The target is a BON domain-containing protein from Rhodobacterales, and the sequence used here may be a single domain of it. Its binding site combines a strand with exposed backbone, a neighboring helix and adjoining loops.

Target sequence: MPRNVWHRLREAEAVTVTRRLPVQFDLEARTEVATTGPVSLTRVAHQVRQDMWRGLQGVRGFSPAVRVELRTGGVCIIAGGRIDGAAPTEATLHRLQRLLESRAHQGRWLRHAALDPSARERGCACT

The binder is a nanobody of 118 residues, starting from: QVQLVESGGGLVQPGGSLRLSCAASGFTISEYFMIWVRQAPGKGPEWIAYIYKAVRLYRDDSTKGRFTISRDNAKNTLYLQMTSLKPEDTALYYCARTYSDTGEIDYRGPGTQVTVSS

Predicted structure:
């Protein structure tokens, strides 16, 4: 299994997880997602990072970063990171856009980040 | 029928800022990948930044966080905010639309000149 070499930067109402420092978003996608209860910003960031990495694993020189900012009634998710080398294809950029707008992924991110452990466990079925 | 018209260039001192505009007609810019490109005298074209919906991509080695691409869908207009300008940024800047499946430019504007000089 790969080592955990992620940097976590905490602020009063935001968390950033990044592969490399300083945080740099050469690639950047944003979405706002409503929440129904309190969530761990750090866990949201890691959920998004995992899905983004799976979708973009063919991109050479990509160092992922995710920032999650608290909002009234939800969170703002900023996903992307640093690109060293050749630009990603338009198909890759489209794939990131689709991930960020996917309600199924958004639901899973928030469910797995819920601060009530029972809510995380109950949310794994056909809901 | 597709047209792209840039504006906002000019002469600026090192360290200055400019905002370039690209007014589009004949299509809806939010439905396409849009790109800023620059070309300095005697050099080939250099892409600067892409935008598609909520995704932006910057060329790291050329801009170093000094340039921001954005879009106003109501005005059908693309922007490039440029800060901390250097003499090396002197170029003709133009916006373009790419084919959705190939990434090749299919329409571009005539460009706006940016000159960074004391």
């Amino acid at each position: 299994m790969p080592r955990n070499v992620w940097h976590r930067l905490r602020e009063a109402e935001a968390v950033t997880v990044t592969r490399r420092l300083p945080v740099q978003f050469d690639l950047e996608a944003r979405t706002e997602v409503a929440t129904t209860g309190p969530v761990s910003l750090t866990r949201v960031a890691h959920q998004v990072r995992q899905d983004m990495w799976r979708g973009l694993q063919g991109v050479r020189g990509f160092s992922p970063a995710v920032r999650v900012e608290l909002r009234t009634g939800g969170v703002c998710i900023i996903a992307g990171g640093r690109i060293d080398g050749a630009a990603p294809t338009e198909a890759t950029l489209h794939r990131l856009q689709r991930l960020l707008e996917s309600r199924a992924h958004q639901g899973r991110w928030l469910r797995h980040a819920a601060l009530d452990p029972s809510a995380r466990e109950r949310g794994c079925a056909c809901t | 029928q597709v047209q792209l018209v840039e504006s906002g260039g000019g002469l600026v001192q090192p360290g200055g800022s400019l905002r370039l505009s690209c007014a589009a007609s004949g299509f809806t810019i939010s439905e396409y990948f849009m790109i800023w490109v620059r070309q300095a005298p005697g050099k080939g074209p250099e892409w600067i930044a892409y935008i598609y919906k909520a995704v932006r991509l910057y060329r790291d080695d050329s801009t170093k966080g000094r340039f921001t691409i954005s879009r106003d869908n109501a005005k059908n207009t693309l922007y490039l905010q440029m800060t901390s300008l250097k003499p090396e940024d002197t170029a003709l800047y133009y916006c373009a639309r790419t084919y959705s499946d190939t990434g090749e430019i299919d329409y571009r504007g005539p460009g706006t000149q940016v000159t960074v000089s004391s």

All structures and binding outcomes here come from computed models, and none is measured.

Initially, the binder's CDR2 loop runs along the strand, with A54, R56 and Y58 forming backbone hydrogen bonds to target R30, E28 and D26. Binder F33, Y52, V55 and L57 lean against the helix around target L93, while T98 in CDR3 hydrogen-bonds to target E90. Each round mutates the incumbent, the best design so far, which is replaced only when a variant outranks it.

In round 1, the predicted binding call for A54G/L57Y is a large loss. Binder A54 normally bonds to target R30 and Q97, and L57 nestles among target L27, P88 and L93. The variant cannot be placed reliably. Glycine may make CDR2 too flexible, or tyrosine may crowd the leucine's niche.

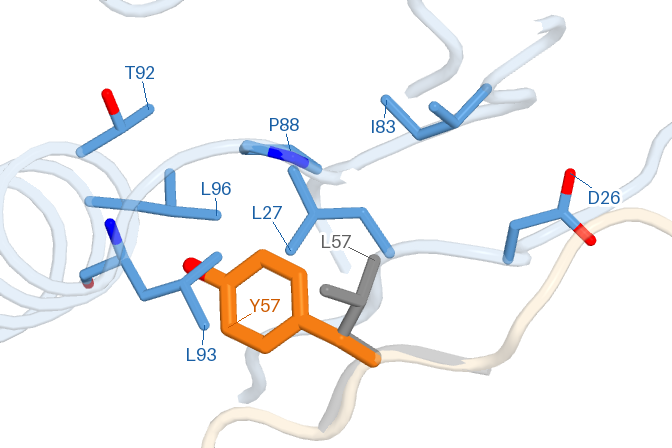
L57Y overlaid on the earlier pose near target L27, P88 and L93, with the old side chain gray, the new one orange and target residues blue. The close-ups each come from a single predicted structure, whose polar contacts are dashed; the text goes by what most predictions agree on, which may be fewer bonds.

Round 2 evaluates R56L, which greatly hurts predicted binding and leaves no trustworthy pose. Leucine cannot keep the arginine's salt bridge to target E28. It also favors strands less than β-branched residues do, so it may offer the backbone pairing little in return.

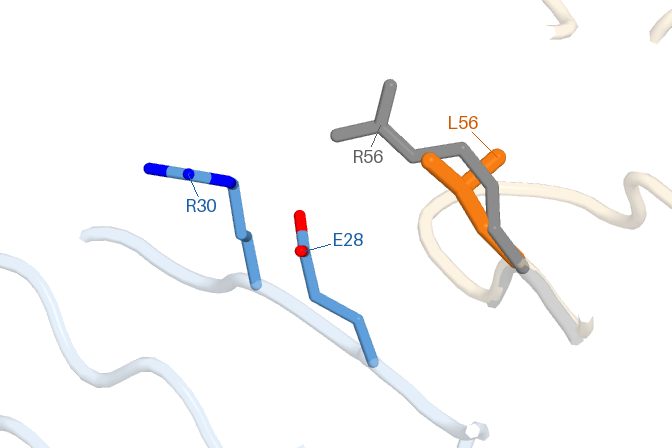
R56L beside target E28 and R30.

In round 3, R56N/Y58R seems strongly unfavorable to modelled binding. Both binder positions pair with the target strand, at E28 and D26. An arginine near the acidic D26 looks attractive on paper, but the model finds no convincing arrangement, and the two mutations cannot be judged separately.

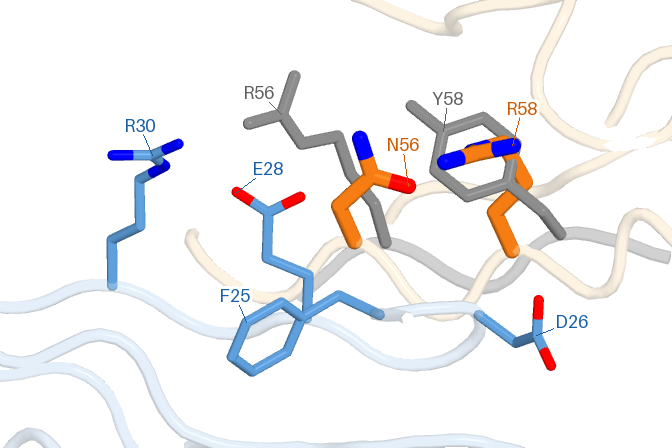
R56N/Y58R overlaid on the earlier pose, with target F25, D26, E28 and R30.

Round 4 alters the binder by D101G, and its predicted grip tightens. The CDR3 aspartate has no lasting contact, whereas the glycine makes a backbone hydrogen bond to target E90. Removing a negative charge and freeing the backbone probably help the loop approach this glutamate. D101G is carried forward.

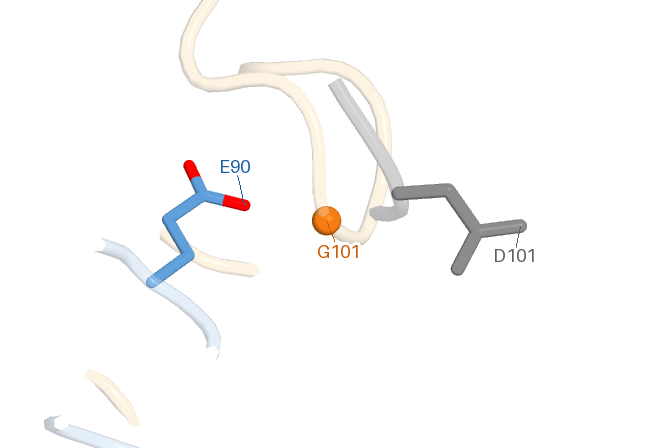
D101G beside target E90.

In round 5, the computed call for K53G/A54N/G103D is a large loss. In the incumbent, K53 rests on target Q97, A54 bonds to target R30 and Q97, and G103 grazes target E90. With both CDR2 and CDR3 changed and no dependable structure, the cause stays open.

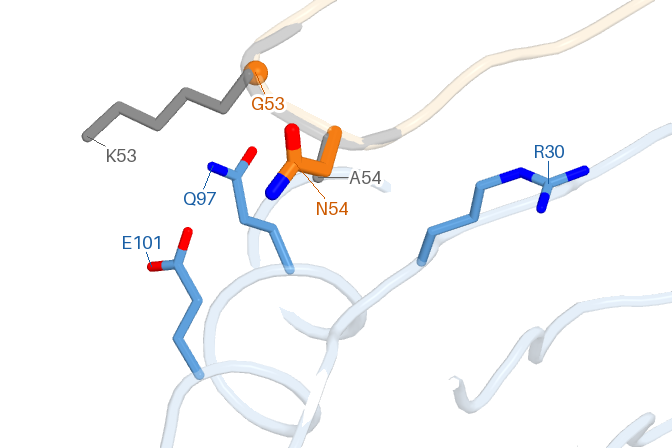
A54N and K53G near target R30, Q97 and E101.

Round 6 tests F33T/V55A/R56I, which helps predicted binding. In CDR1, T33 replaces a ring lying against target E90 and L93 with hydrogen bonds to E90 and H94. Binder A55 still touches target A29 and L93 and adds a backbone bond to Q97. Binder I56 gives up the salt bridge to target E28 but keeps the backbone pairing, and no longer puts a positive charge beside target R30. Its β-branching may suit the strand better than leucine does. Elsewhere, binder K53 gains a salt bridge to target E101. All three mutations are carried forward, and none can be credited alone.

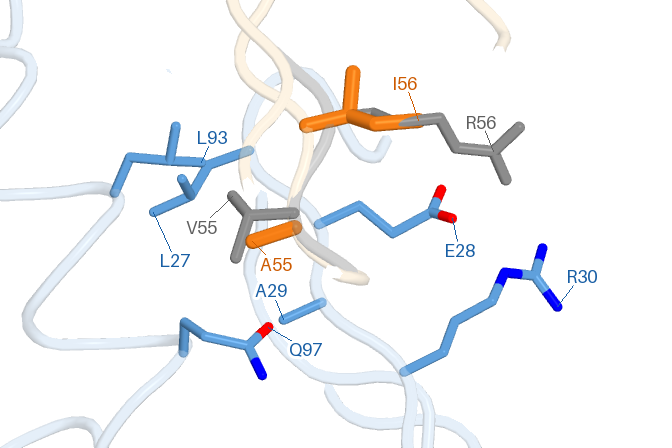
V55A and R56I among target E28, A29, R30, L93 and Q97.

In round 7, K53G/A54N/G103D, placed in the new incumbent, seems strongly unfavorable to predicted binding. This time the contacts can be read. Binder G53 loses the salt bridge to target E101 and most contact with Q97, while N54 keeps the alanine's backbone bonds. Binder D103 bonds to the backbone of target E90 but brings like charges together. Losing the lysine is one plausible cost.

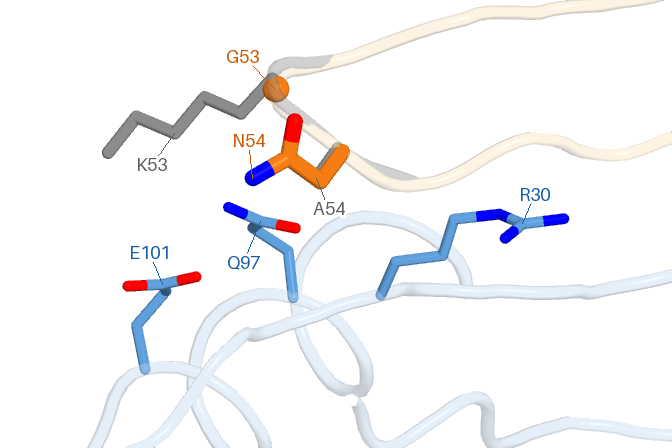
A54N and K53G with target R30, Q97 and E101.

Round 8 alters the binder by T98A, and its modelled grip loosens. Alanine lacks the hydroxyl that bonds to target E90 and scarcely reaches that residue, and binder Y50 loses its contact there too. This single mutation suggests that the threonine's hydrogen bond is worth keeping.

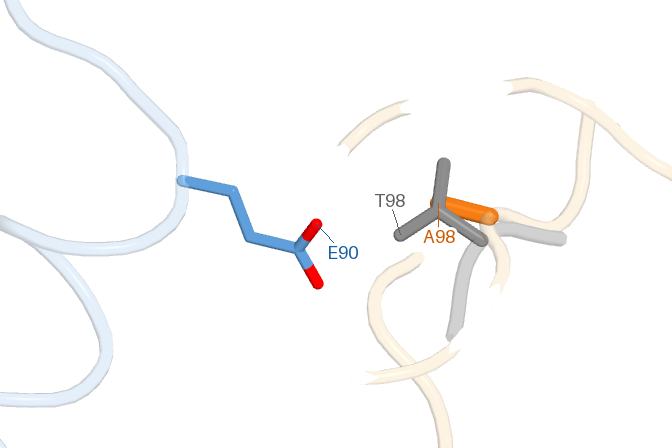
T98A beside target E90.

In round 9, the predicted call for E31D/A54N/T98L is a loss. Binder position 31 has no persistent contact either way, and N54 keeps its backbone bonds while adding packing against target R30. Binder L98 touches target E90 without hydrogen-bonding to it, a likely cost in view of round 8.

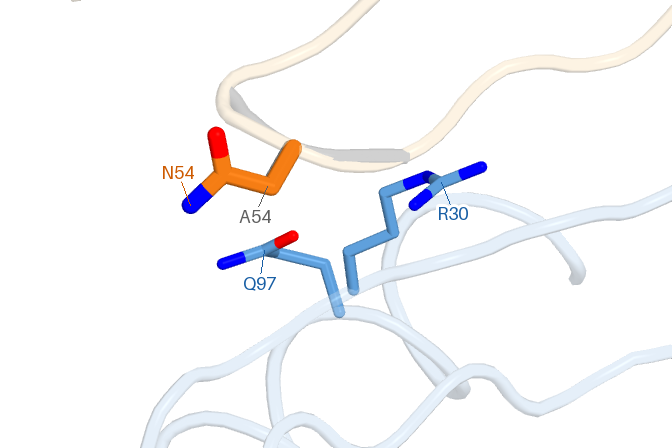
A54N near target R30 and Q97.

Round 10 evaluates I51K/T98R, which badly hurts computed binding. Binder R98 forms a salt bridge with target E90, yet the backbone bonds from binder G103 to E90 and from binder A54 to target R30 disappear. Position 51 only brushes target L93 before and after. The new charge pair apparently cannot offset the disruption elsewhere.

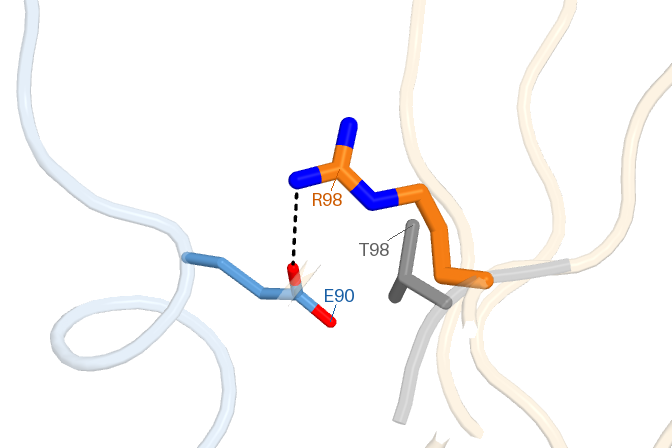
T98R beside target E90.

In round 11, T33R/I56R/G103K appears highly unfavorable to predicted binding, and no reliable complex emerges. Long, positive side chains might seem good partners for target E90 and E28. However, they replace more compact residues that already hydrogen-bond there, and they may not fit.

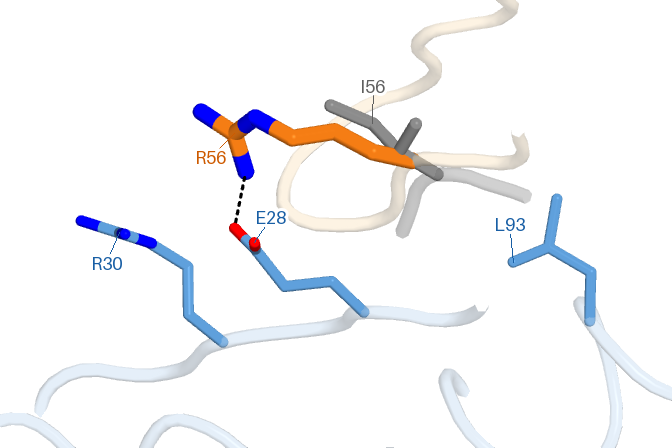
I56R near target E28, R30 and L93.

Round 12 introduces A55V/Y58L/G101Y, and the binder's expected grip loosens greatly. V55 reaches more of the helix, including target L96. Binder L58 keeps its backbone bond to target D26 but loses the ring's packing, and Y101 only skims target E90 and H94. The salt bridge from binder K53 to target E101 also goes, so the added bulk may shift how the binder sits.

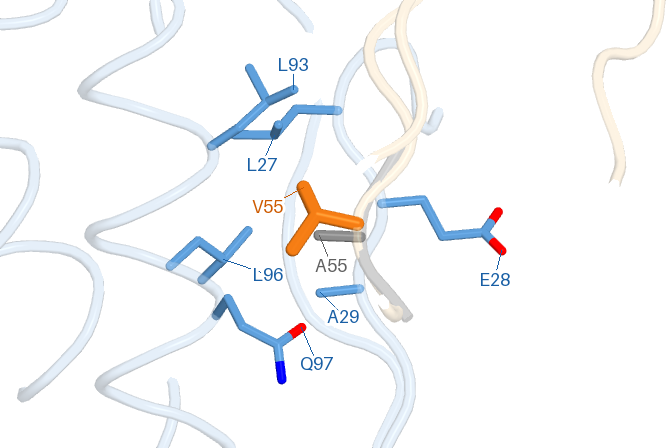
A55V among target A29, L93, L96 and Q97.

In round 13, the modelled call for T98L is a large loss. Leucine again trades the hydrogen bond to target E90 for simple packing. Since a smaller and a larger nonpolar residue each fall short on their own, the hydroxyl probably matters more here than filling space.

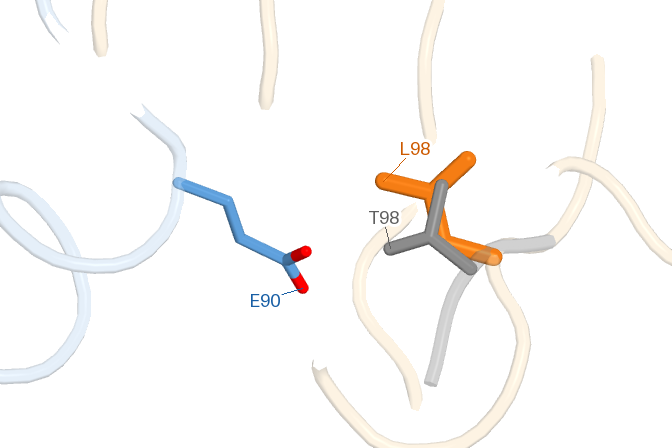
T98L beside target E90.

Round 14 tests A54N/I56R, which severely hurts predicted binding. Both binder positions pair with the target strand, at R30 and E28, and the variant has no credible placement. N54 preserves that pairing in rounds 7 and 9, so some suspicion falls on returning an arginine to the vicinity of target R30.

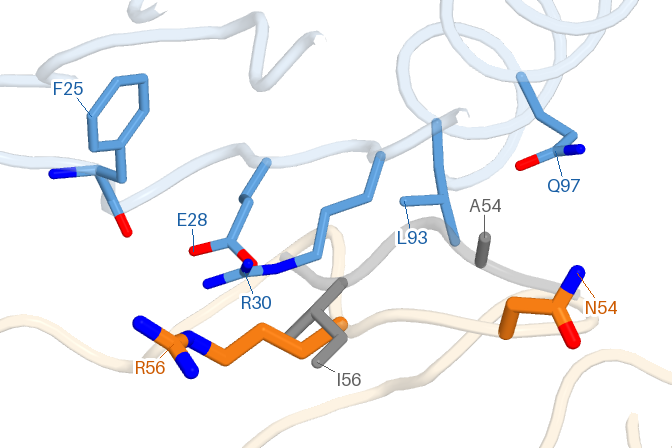
A54N/I56R overlaid on the earlier pose, with target E28, R30, L93 and Q97.

In round 15, Y52W/T98A/G101F seems strongly unfavorable to computed binding, and its pose is uncertain. Binder Y52 normally lies across target L93, H94 and Q97, while G101 sits at the fringe of the helix. Larger rings may crowd these places, adding to the cost already seen for T98A.

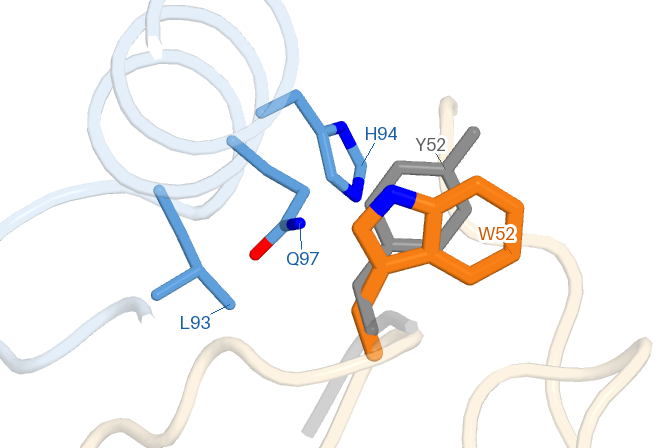
Y52W near target L93, H94 and Q97.

Round 16 alters the binder by T33I/I56R/G103D, and its predicted grip loosens sharply. Isoleucine cannot reproduce the threonine's side-chain hydrogen bonding near target E90 and H94, and the other mutations could place like charges near target R30 and E90. Without a settled pose, these remain conjectures.

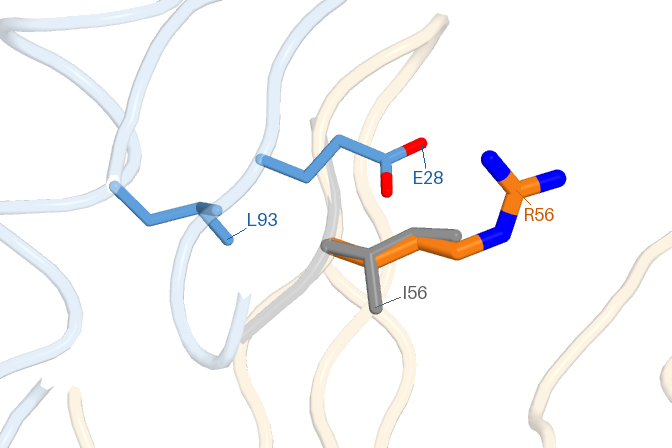
I56R overlaid on the earlier pose, with target E28 and L93.

In round 17, the predicted call for T33F/A54S is a large loss. Binder F33 rests on target E90 but forfeits the hydrogen bonds to E90 and H94. Binder S54 bonds to target R30 and Q97, though the backbone-to-backbone link with R30 is gone, as is the packing of binder A55 on target A29. The result fits a preference for threonine at position 33 without isolating it.

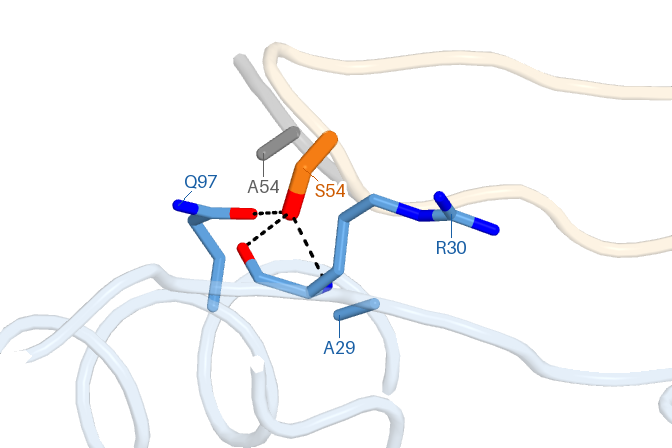
A54S near target A29, R30 and Q97.

Round 18 evaluates Y99K/G103D, which helps predicted binding and is carried forward. Where G103 bonds only to target E90, D103 hydrogen-bonds to the backbone of both T89 and E90. Aspartate suits the exposed amides at the start of a helix, which may outweigh repulsion from the glutamate. Binder Y50 and L57 gain contact with target T89, while K53 loses its salt bridge. Binder K99, replacing a tyrosine without stable contacts, only grazes target E90 but may balance the added charge. G103D also occurs in three losing variants, so the credit belongs to the pair.

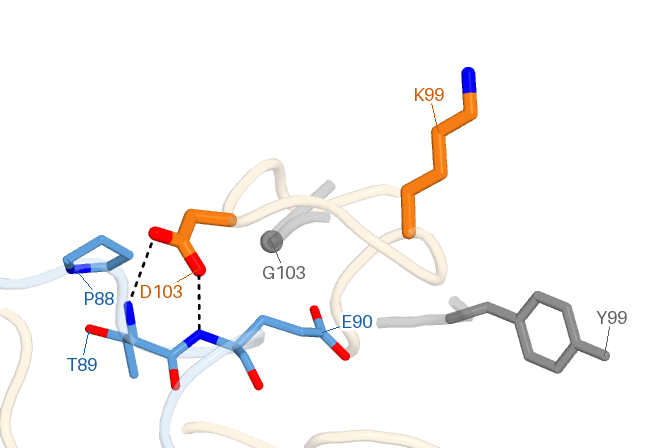
G103D and Y99K near target P88, T89 and E90.

The best design overall carries F33T/V55A/R56I/Y99K/D101G/G103D. It has a confidently modelled interface and is predicted to bind far better than the starting design.

Final sequence: QVQLVESGGGLVQPGGSLRLSCAASGFTISEYTMIWVRQAPGKGPEWIAYIYKAAILYRDDSTKGRFTISRDNAKNTLYLQMTSLKPEDTALYYCARTKSGTDEIDYRGPGTQVTVSS

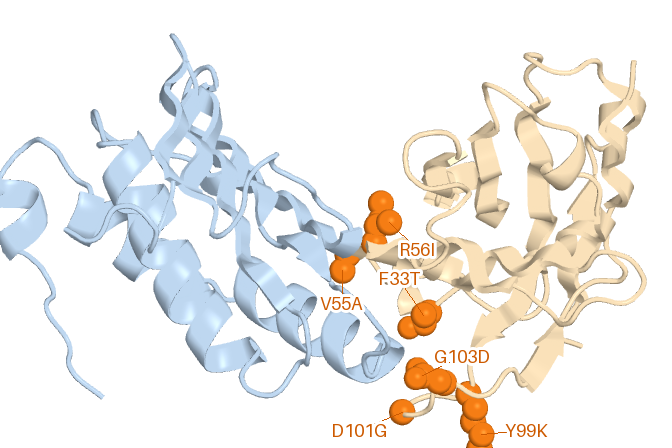
The whole final complex, with the target pale blue, the binder pale orange and side chains that differ from the start as orange spheres.

The predictions favor a binder that pairs CDR2 with the target strand, through backbone bonds from I56 and Y58 to target E28 and D26. Isoleucine at position 56 and alanines at 54 and 55 belong to the preferred combination. Around them, binder Y52 lays an aromatic ring across target L93, H94 and Q97, L57 packs against target L27, and framework K64 forms a salt bridge with target D26.

At the helix, the models favor short polar side chains: binder T33 for target H94, T98 for target E90, and D103, accompanied by K99, for the backbone of target T89 and E90. Single mutations give the clearest support to threonine at 98 and to glycine over aspartate at 101. They argue against nonpolar residues at 98 and leucine at 56. Combined mutations suggest, less firmly, avoiding glycine at 53 or 54, a return to arginine at 56, and bulky residues at 33 or 101.